# Fitting a helical minibinder to a bacterial DUF3558 protein

How do you cover a surface where greasy side chains sit among amides, charges and exposed backbone? Burying the nonpolar parts is favorable, but every polar group buried with them gives up its water and needs a new partner. That is the problem posed by our target, a DUF3558 domain-containing protein from Amycolatopsis.

Here is the target sequence: MSALAAATVASLVACSGGGAADNNSSPSSSAPDASSSSADPSLKVPAPLPTQELLSDPCSALTDAQLADIGLAPPGKVSQGPPDLCGWSASTIPENRVNVGAVPQNKGGISDIYDQKAQQAYFQPVTVNGYPGVLAAADDLRSSGTCSLWVGITDQLAFTVVTMITTGQNKPKTCESAQKIGAAVVTHLKGAA

And here is the starting binder, a helical miniprotein of 85 residues: MKREKTYEELRREALEELIREIKREAVEEKGFTEEEVDEFLSTPEGFKELMQKLSFKMNQKLIEVHIKFGDENFFKDFLEIAAEM

The two are predicted to dock like this:
């Protein structure tokens, strides 16, 4: 051989003959820096939103006025996790439901969802009221009326909205509904700032 | 006599399956010992801490089970069942 299995060689020796230079202490670690940028700059939030209210009570995510506008019936019902989730039913079709909660368990915020793109049954980046988001779920239940949305509100925190619209004319619009609800949550958090 | 499973029996089976998956990932993929996982799952704070160390996929699965079978006792029941296993 060949080849410079070291290839190029030169290793040995040399290279140096001419060159080889593959086992030298080159700063090839710089290239890994580029590949290790799991914090994609396009996923940075434009300004971190307040998180304390949402973390302490997920039912605070939407005001009563917002619930009325969206067609969800107050009061919401907290179910303790991790994460804690709030559930609401639609005012006129009670089997249609929505769950909302922040997910502090994943400290990378929205980036953790993007890192798992290959494991999602669907994955559609969206912008939610100026914040990075994604429609993504482990199972594709959209034709059955279930849609999952994730929205980053700090670089280390995302919340999820899961719509379950099994009945009525909004069933095929479940992902539109999830995005409208997510946008309303972001509006509420901006006002709490 | 064989009878239809109750909601609570179905819920318990779902929680047991989820606990097995969480323990498997923690041990086989994240390098924890079985004893460390049992300690995490012995308190609410430990459970929350463990889930912060597990994959997003496992956190998605937990959320899905929580939405389907959650009530005010979900968290307490999860930890009690984990202690029995």

We follow a ranked series of variants, each made by a script from the best design so far, which I call the template. All structures and outcomes here are computed, so each verdict comes from a modelled interface and none from an experiment.

At the start, the binder's fourth helix lies across the target's strands and neighboring loops, while its third and fifth helices gather around the target loop that carries Pro82.

## Trial 1: Position 67

We begin on the fourth helix, changing isoleucine 67 to alanine. The isoleucine rests against Leu85, Asn99, Val162 and Met164 on the target's strands.

The variant is predicted to bind more tightly, and it becomes the template. Ala67 still touches Asn99 and Val162, and its backbone now hydrogen bonds to the target's Arg97 and Asn99. Elsewhere, binder Lys57 meets target Ala138. A smaller side chain probably lets the helix come close enough for its backbone to take part.

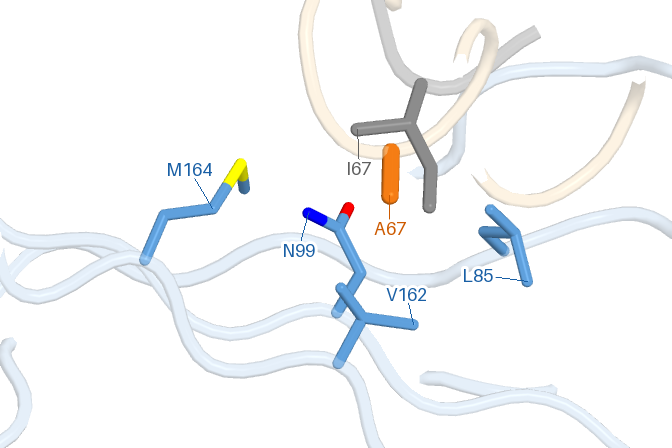
Isoleucine 67 to alanine, with the old side chain in gray, the new one in orange, and target residues Leu85, Asn99, Val162 and Met164 in blue. Dashes in these pictures mark polar contacts in a single prediction; the description keeps to bonds found in a majority of the models.

## Trial 2: Position 67

At the same position, we take alanine 67 to tyrosine. A large aromatic side chain replaces the methyl group that sits against target Asn99 and Val162.

This design scores below the template, so alanine stays. The tyrosine reaches target residues including Pro83, Leu85, Val103 and Thr160, and hydrogen bonds to the backbone of Gly101 and Ala102. But the binder shifts, and its Phe56 loses the target's Asn106, Asp112 and Ile113. Making room for the ring seems to cost packing farther along the helix.

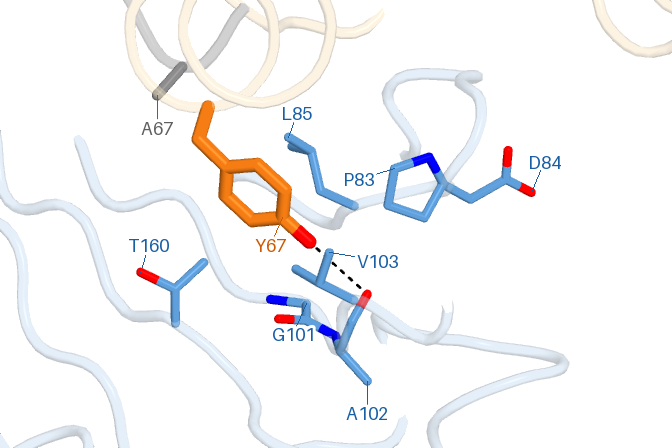
Alanine 67 to tyrosine, shown with target residues including Pro83, Leu85, Gly101, Val103 and Thr160.

## Trial 3: Position 66

Next door, the edit is histidine 66 to tryptophan. The histidine lies against target Ser79 and Leu85, hydrogen bonding to Ser79 and to the backbone of Ser79, Gln80 and Pro83.

By the model, this variant is far less likely to bind. Trp66 keeps a bond to Ser79 and adds contact with Asn99, but the bonds to the target backbone disappear, as does the one from binder Asp71 to Ser79. Histidine's compact ring can both donate and accept hydrogen bonds, and the bulkier indole, which only donates, probably cannot serve this loop in the same way.

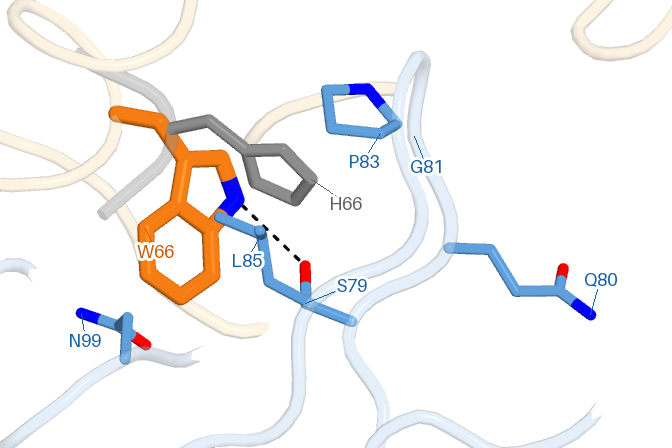
Histidine 66 to tryptophan, beside target Ser79, Gln80, Gly81, Pro83, Leu85 and Asn99.

## Trial 4: Position 52

Now we move to the third helix and change glutamine 52 to asparagine. The glutamine leans on Gln105 in a target loop.

Predicted binding is weaker, and the edit is dropped. Asn52 has no lasting contact with the target. The hydrogen bond from binder Asn59 to Gln105 also goes, along with contacts to target Trp150 and Ala138. The amide is the same but its tether is a carbon shorter, so reach is the likely issue.

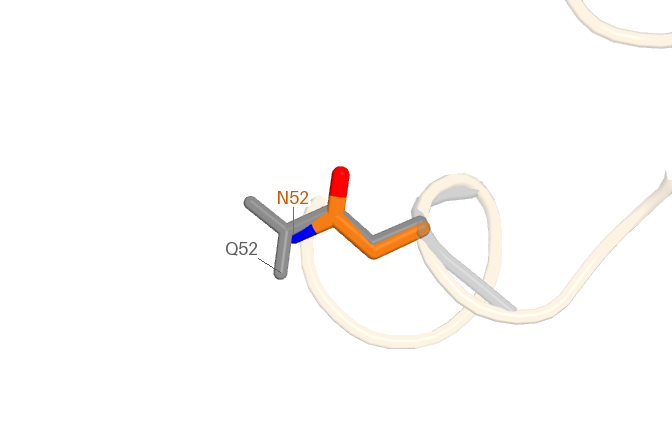
Glutamine 52 to asparagine, with the old binder laid onto the new pose and no target residue near enough to draw.

## Trial 5: Position 64

Back on the fourth helix, we change glutamate 64 to arginine. The glutamate touches target Ala138 and hydrogen bonds to the backbone of Ala138 and Asp139, which puts it near the negative charge of Asp139.

The variant scores about level with the template, which we keep. Arg64 forms a salt bridge with Asp139 but gives up the backbone bonds and the contact with Ala138. The gain and the losses may simply cancel.

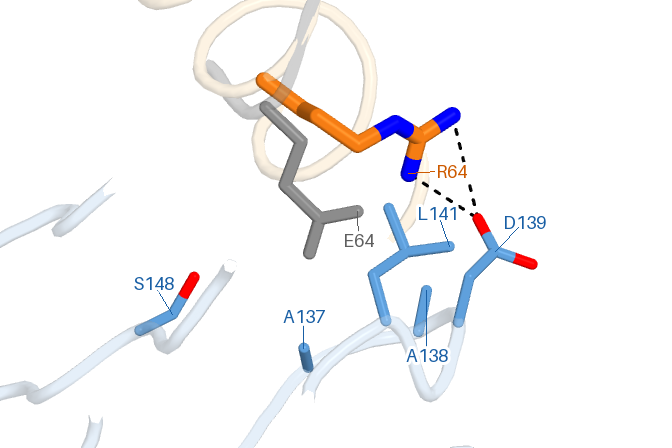
Glutamate 64 to arginine, near target Ala137, Ala138, Asp139, Leu141 and Ser148.

## Trial 6: Position 70

In the loop after the fourth helix, the edit is glycine 70 to asparagine. The glycine only grazes target Ser79.

Predicted binding hardly moves, and glycine stays. Asn70 settles against the target's Ser79 and Asn99 and hydrogen bonds to the latter. Perhaps that bond only repays the cost of taking the amides out of water.

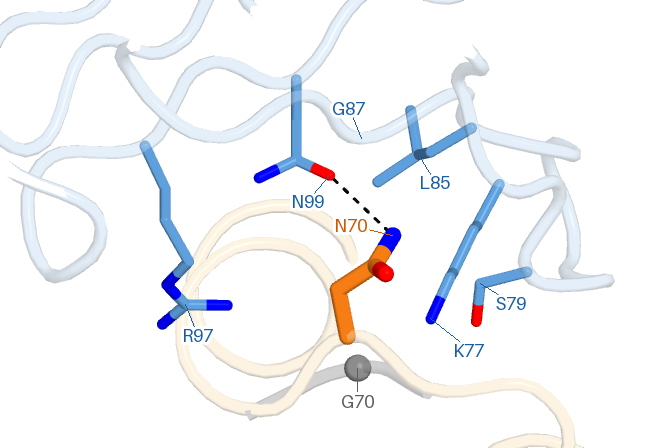
Glycine 70 to asparagine, with target residues including Ser79, Arg97 and Asn99.

## Trial 7: Positions 56 and 66

Two edits come together here: phenylalanine 56 to tryptophan and histidine 66 to asparagine. Phe56, on the fourth helix, sits among target Asn106, Asp112, Ile113, Gln116 and Trp150, while His66 bonds to the stretch from Ser79 to Pro83.

The pair scores far below the template. Trp56 keeps the phenylalanine's partners and adds Val103. Asn66 still bonds to Ser79 and the Pro83 backbone, but loses the backbone of Ser79 and Gln80. Trial 3 makes the missing histidine the natural suspect, though we cannot separate the two edits.

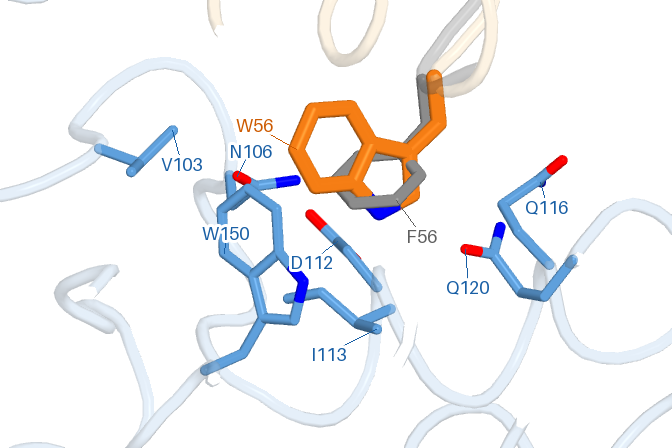
Phenylalanine 56 to tryptophan, among target residues including Val103, Asn106, Ile113, Gln116 and Trp150.

## Trial 8: Positions 21 and 64

This trial combines glutamate 21 to methionine with glutamate 64 to lysine. Glu21, on the first helix, has no persistent target contact, and Glu64 still bonds to the target backbone at Ala138 and Asp139.

Together they make binding more likely, by the model, and both enter the template. Lys64 forms a salt bridge with Asp139, binder Gln60 gains contact with Ala138, and Met21 stays off the interface. Turning repulsion into attraction is a plausible contribution, yet arginine makes that bridge with no clear benefit. Lysine may fit better, or the methionine may help indirectly, and this trial cannot tell us which.

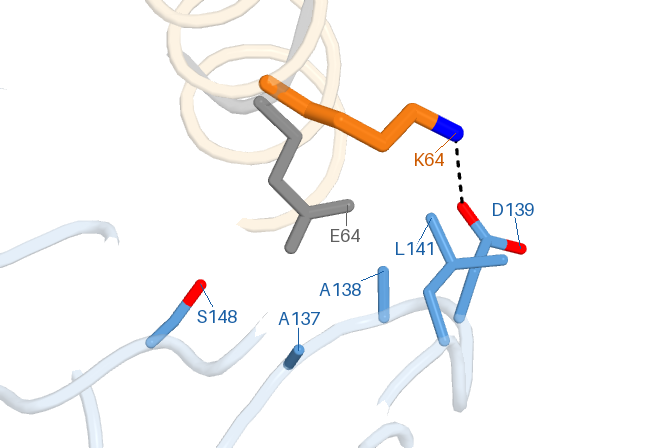
Glutamate 64 to lysine, near target Ala137, Ala138, Asp139, Leu141 and Ser148.

## Trial 9: Positions 60 and 75

Now we pair glutamine 60 to tyrosine with phenylalanine 75 to isoleucine. Gln60, on the fourth helix, hydrogen bonds to target Gln120 and touches Ala138. Phe75, on the fifth, covers target Gln80, Gly81 and Pro82.

This variant is predicted to bind more weakly, so neither edit is kept. Tyr60 retains the bond to Gln120 and lies against target Trp150, while Ile75 touches only Gln80. Meanwhile, binder Phe56 loses Trp150, and binder Gln52 and Lys57 lose their packing too. The tyrosine might be crowding its neighbors, but either edit could be responsible.

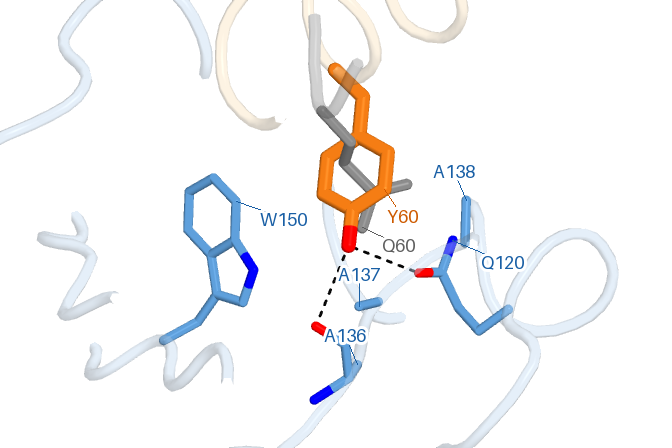
Glutamine 60 to tyrosine, with target Gln120, Ala136, Ala137, Ala138 and Trp150.

## Trial 10: Position 75

Here the only edit is phenylalanine 75 to leucine. Again we remove the ring that lies over target Gln80, Gly81 and Pro82.

The design scores above the template and takes its place. Leu75 touches just Gln80, and binder His66 now packs against that residue as well. A smaller side chain may let the loop settle against the histidine. Isoleucine has the same partner in trial 9, however, so leucine's own contacts do not explain the gain.

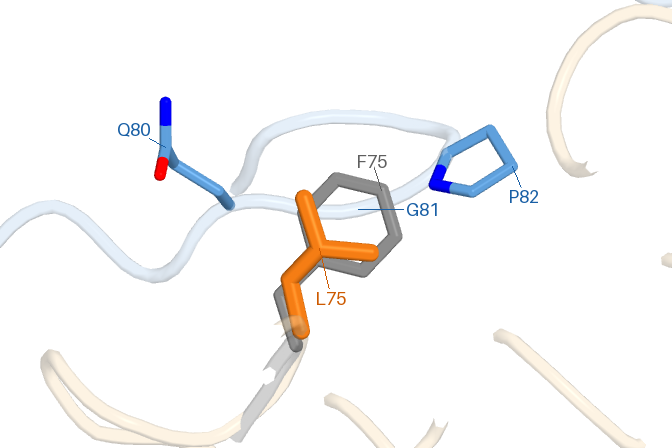
Phenylalanine 75 to leucine, beside target Gln80, Gly81 and Pro82.

## Trial 11: Position 56

Next comes phenylalanine 56 to isoleucine. This ring contacts the target's Asn106, Asp112, Ile113, Gln116 and Trp150.

The model finds binding about as likely as before, and the template stands. Ile56 keeps only Asp112 and Gln116, while binder Gln60 picks up Trp150. That may compensate, and it suggests that an aromatic ring is not essential here.

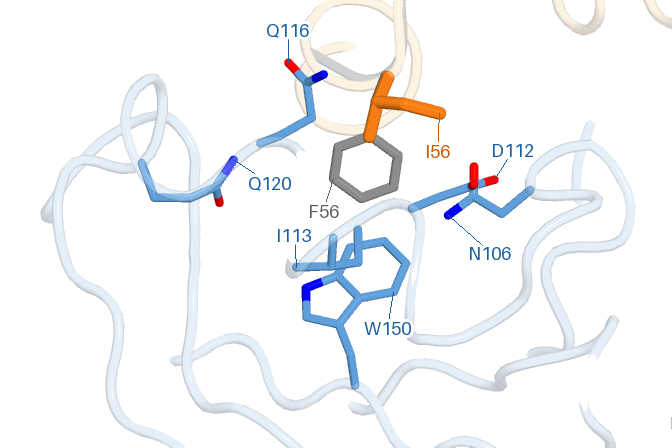
Phenylalanine 56 to isoleucine, among target Asn106, Asp112, Ile113, Gln116, Gln120 and Trp150.

## Trial 12: Position 68

Near the end of the fourth helix, we change lysine 68 to arginine. The lysine rests on target Met164, and its backbone hydrogen bonds to target Arg97.

The two designs score about alike, so lysine remains. Arg68 keeps the Met164 contact without the bond to Arg97. Both side chains offer a long carbon stem, which may be all that the methionine needs.

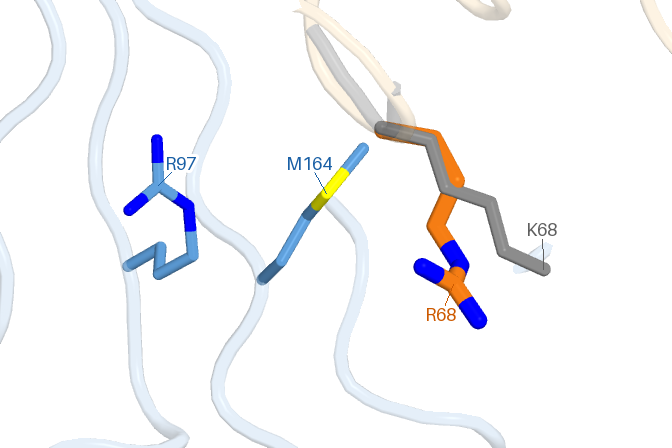
Lysine 68 to arginine, next to target Arg97 and Met164.

## Trial 13: Positions 47 and 66

The edits are phenylalanine 47 to leucine and histidine 66 to tyrosine. Phe47, on the third helix, sits against target Pro82. His66 has its familiar hydrogen bonds and touches target Ser79, Gln80 and Leu85.

Predicted binding is far weaker. Leu47 still reaches Pro82. Tyr66 bonds to the backbone of Gln80 and Gly81, but the bonds to Ser79 and Pro83 are gone, and binder Asp71 loses Ser79 too. We cannot clear the leucine, but every design lacking this histidine has fallen sharply, which points to its particular bonding pattern.

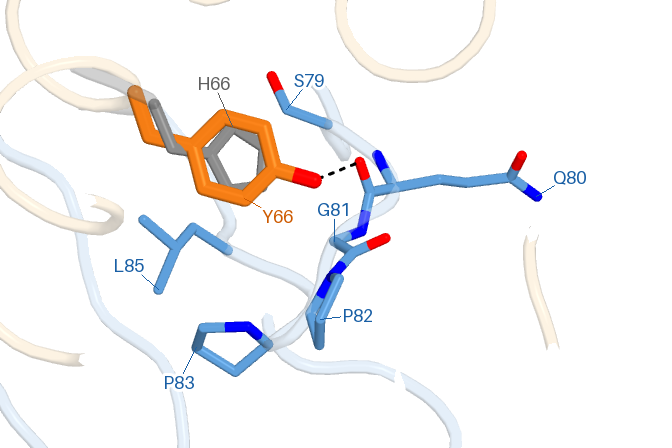
Histidine 66 to tyrosine, alongside target Ser79 through Pro83 and Leu85.

## Trial 14: Positions 47 and 63

This time we combine phenylalanine 47 to valine with isoleucine 63 to phenylalanine. Phe47 touches target Pro82, and Ile63, midway along the fourth helix, nestles against target Pro83, Val103 and Trp150.

The result scores far below the template. Val47 has no stable contact, while Phe63 extends to target Leu85 and Thr160. The binder shifts, gaining polar links to target Arg97 and Lys77, but its Gln52 loses Gln105 and its Phe56 loses Ile113 and Trp150. As in trial 2, added bulk may displace the helix, although the lost Pro82 contact could matter as much.

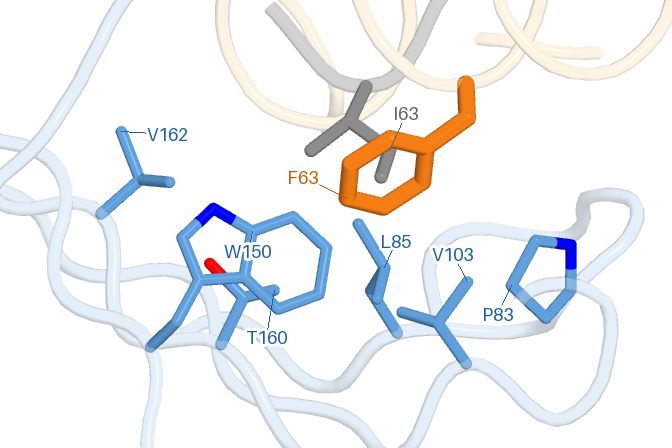
Isoleucine 63 to phenylalanine, among target Pro83, Leu85, Val103, Trp150, Thr160 and Val162.

## Trial 15: Positions 59 and 75

Here we change asparagine 59 to methionine and leucine 75 to arginine. Asn59, on the fourth helix, hydrogen bonds to target Gln105, and Leu75 lies against target Gln80.

Predicted binding is essentially unchanged, and neither edit is carried forward. Met59 trades the hydrogen bond for packing against Pro83, Val103 and Gln105. Arg75 bonds to Gln80 and the Gly81 backbone, while binder His66 loses its bond to the Gln80 backbone. These exchanges appear to balance.

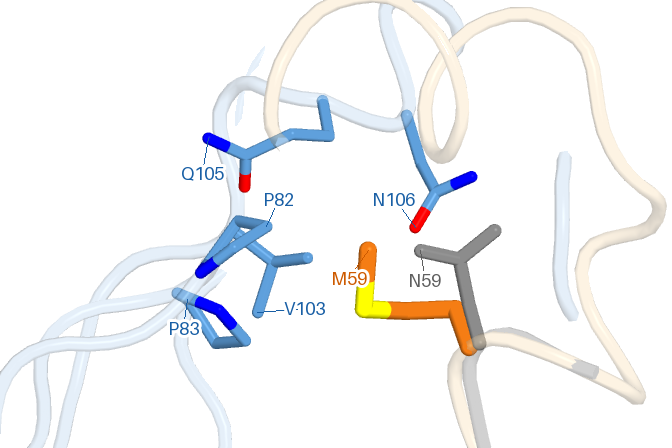
Asparagine 59 to methionine, near target Pro82, Pro83, Val103, Gln105 and Asn106.

## What this target asks of a binder

The best design is the template from trial 10. It carries isoleucine 67 to alanine, glutamate 21 to methionine, glutamate 64 to lysine and phenylalanine 75 to leucine. It scores far above the start, and its interface is predicted with confidence.

Here is its sequence: MKREKTYEELRREALEELIRMIKREAVEEKGFTEEEVDEFLSTPEGFKELMQKLSFKMNQKLIKVHAKFGDENFLKDFLEIAAEM

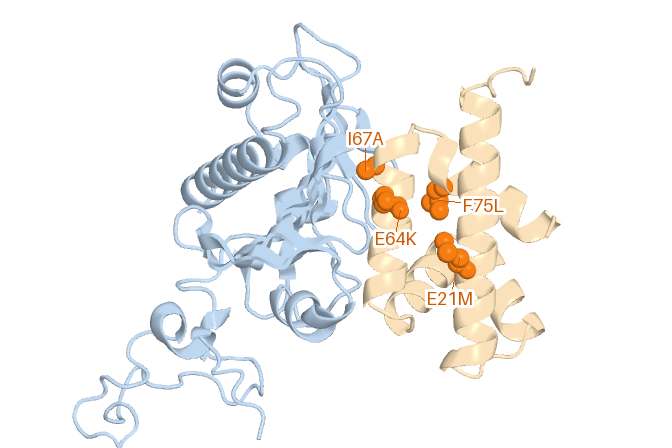
The final complex, with the target in pale blue, the binder in pale orange, and side chains that differ from the start as orange spheres.

So what do the predictions favor? They favor a fourth helix seated close to the target, with histidine at 66 bonding to the stretch from Ser79 to Pro83, and a small residue at 67 letting the backbone approach target Asn99. They prefer glutamine to asparagine at 52, beside target Gln105, and leucine to phenylalanine at 75. Lysine at 64 complements target Asp139, though its gain appears only together with methionine at 21.

The best design also keeps nonpolar side chains at 47, 51 and 62 around target Pro82, and Ile63 and Phe56 against target Trp150. There is some latitude at 56, 68 and 70, and at 59 and 75 when changed together.

The predictions argue against replacing His66 or putting a large side chain at 67. Less directly, since the evidence comes from paired edits, they discourage aromatic rings at 60 and 63 and a short side chain at 47. Above all, avoid adding local contacts at the expense of how the rest of the binder sits.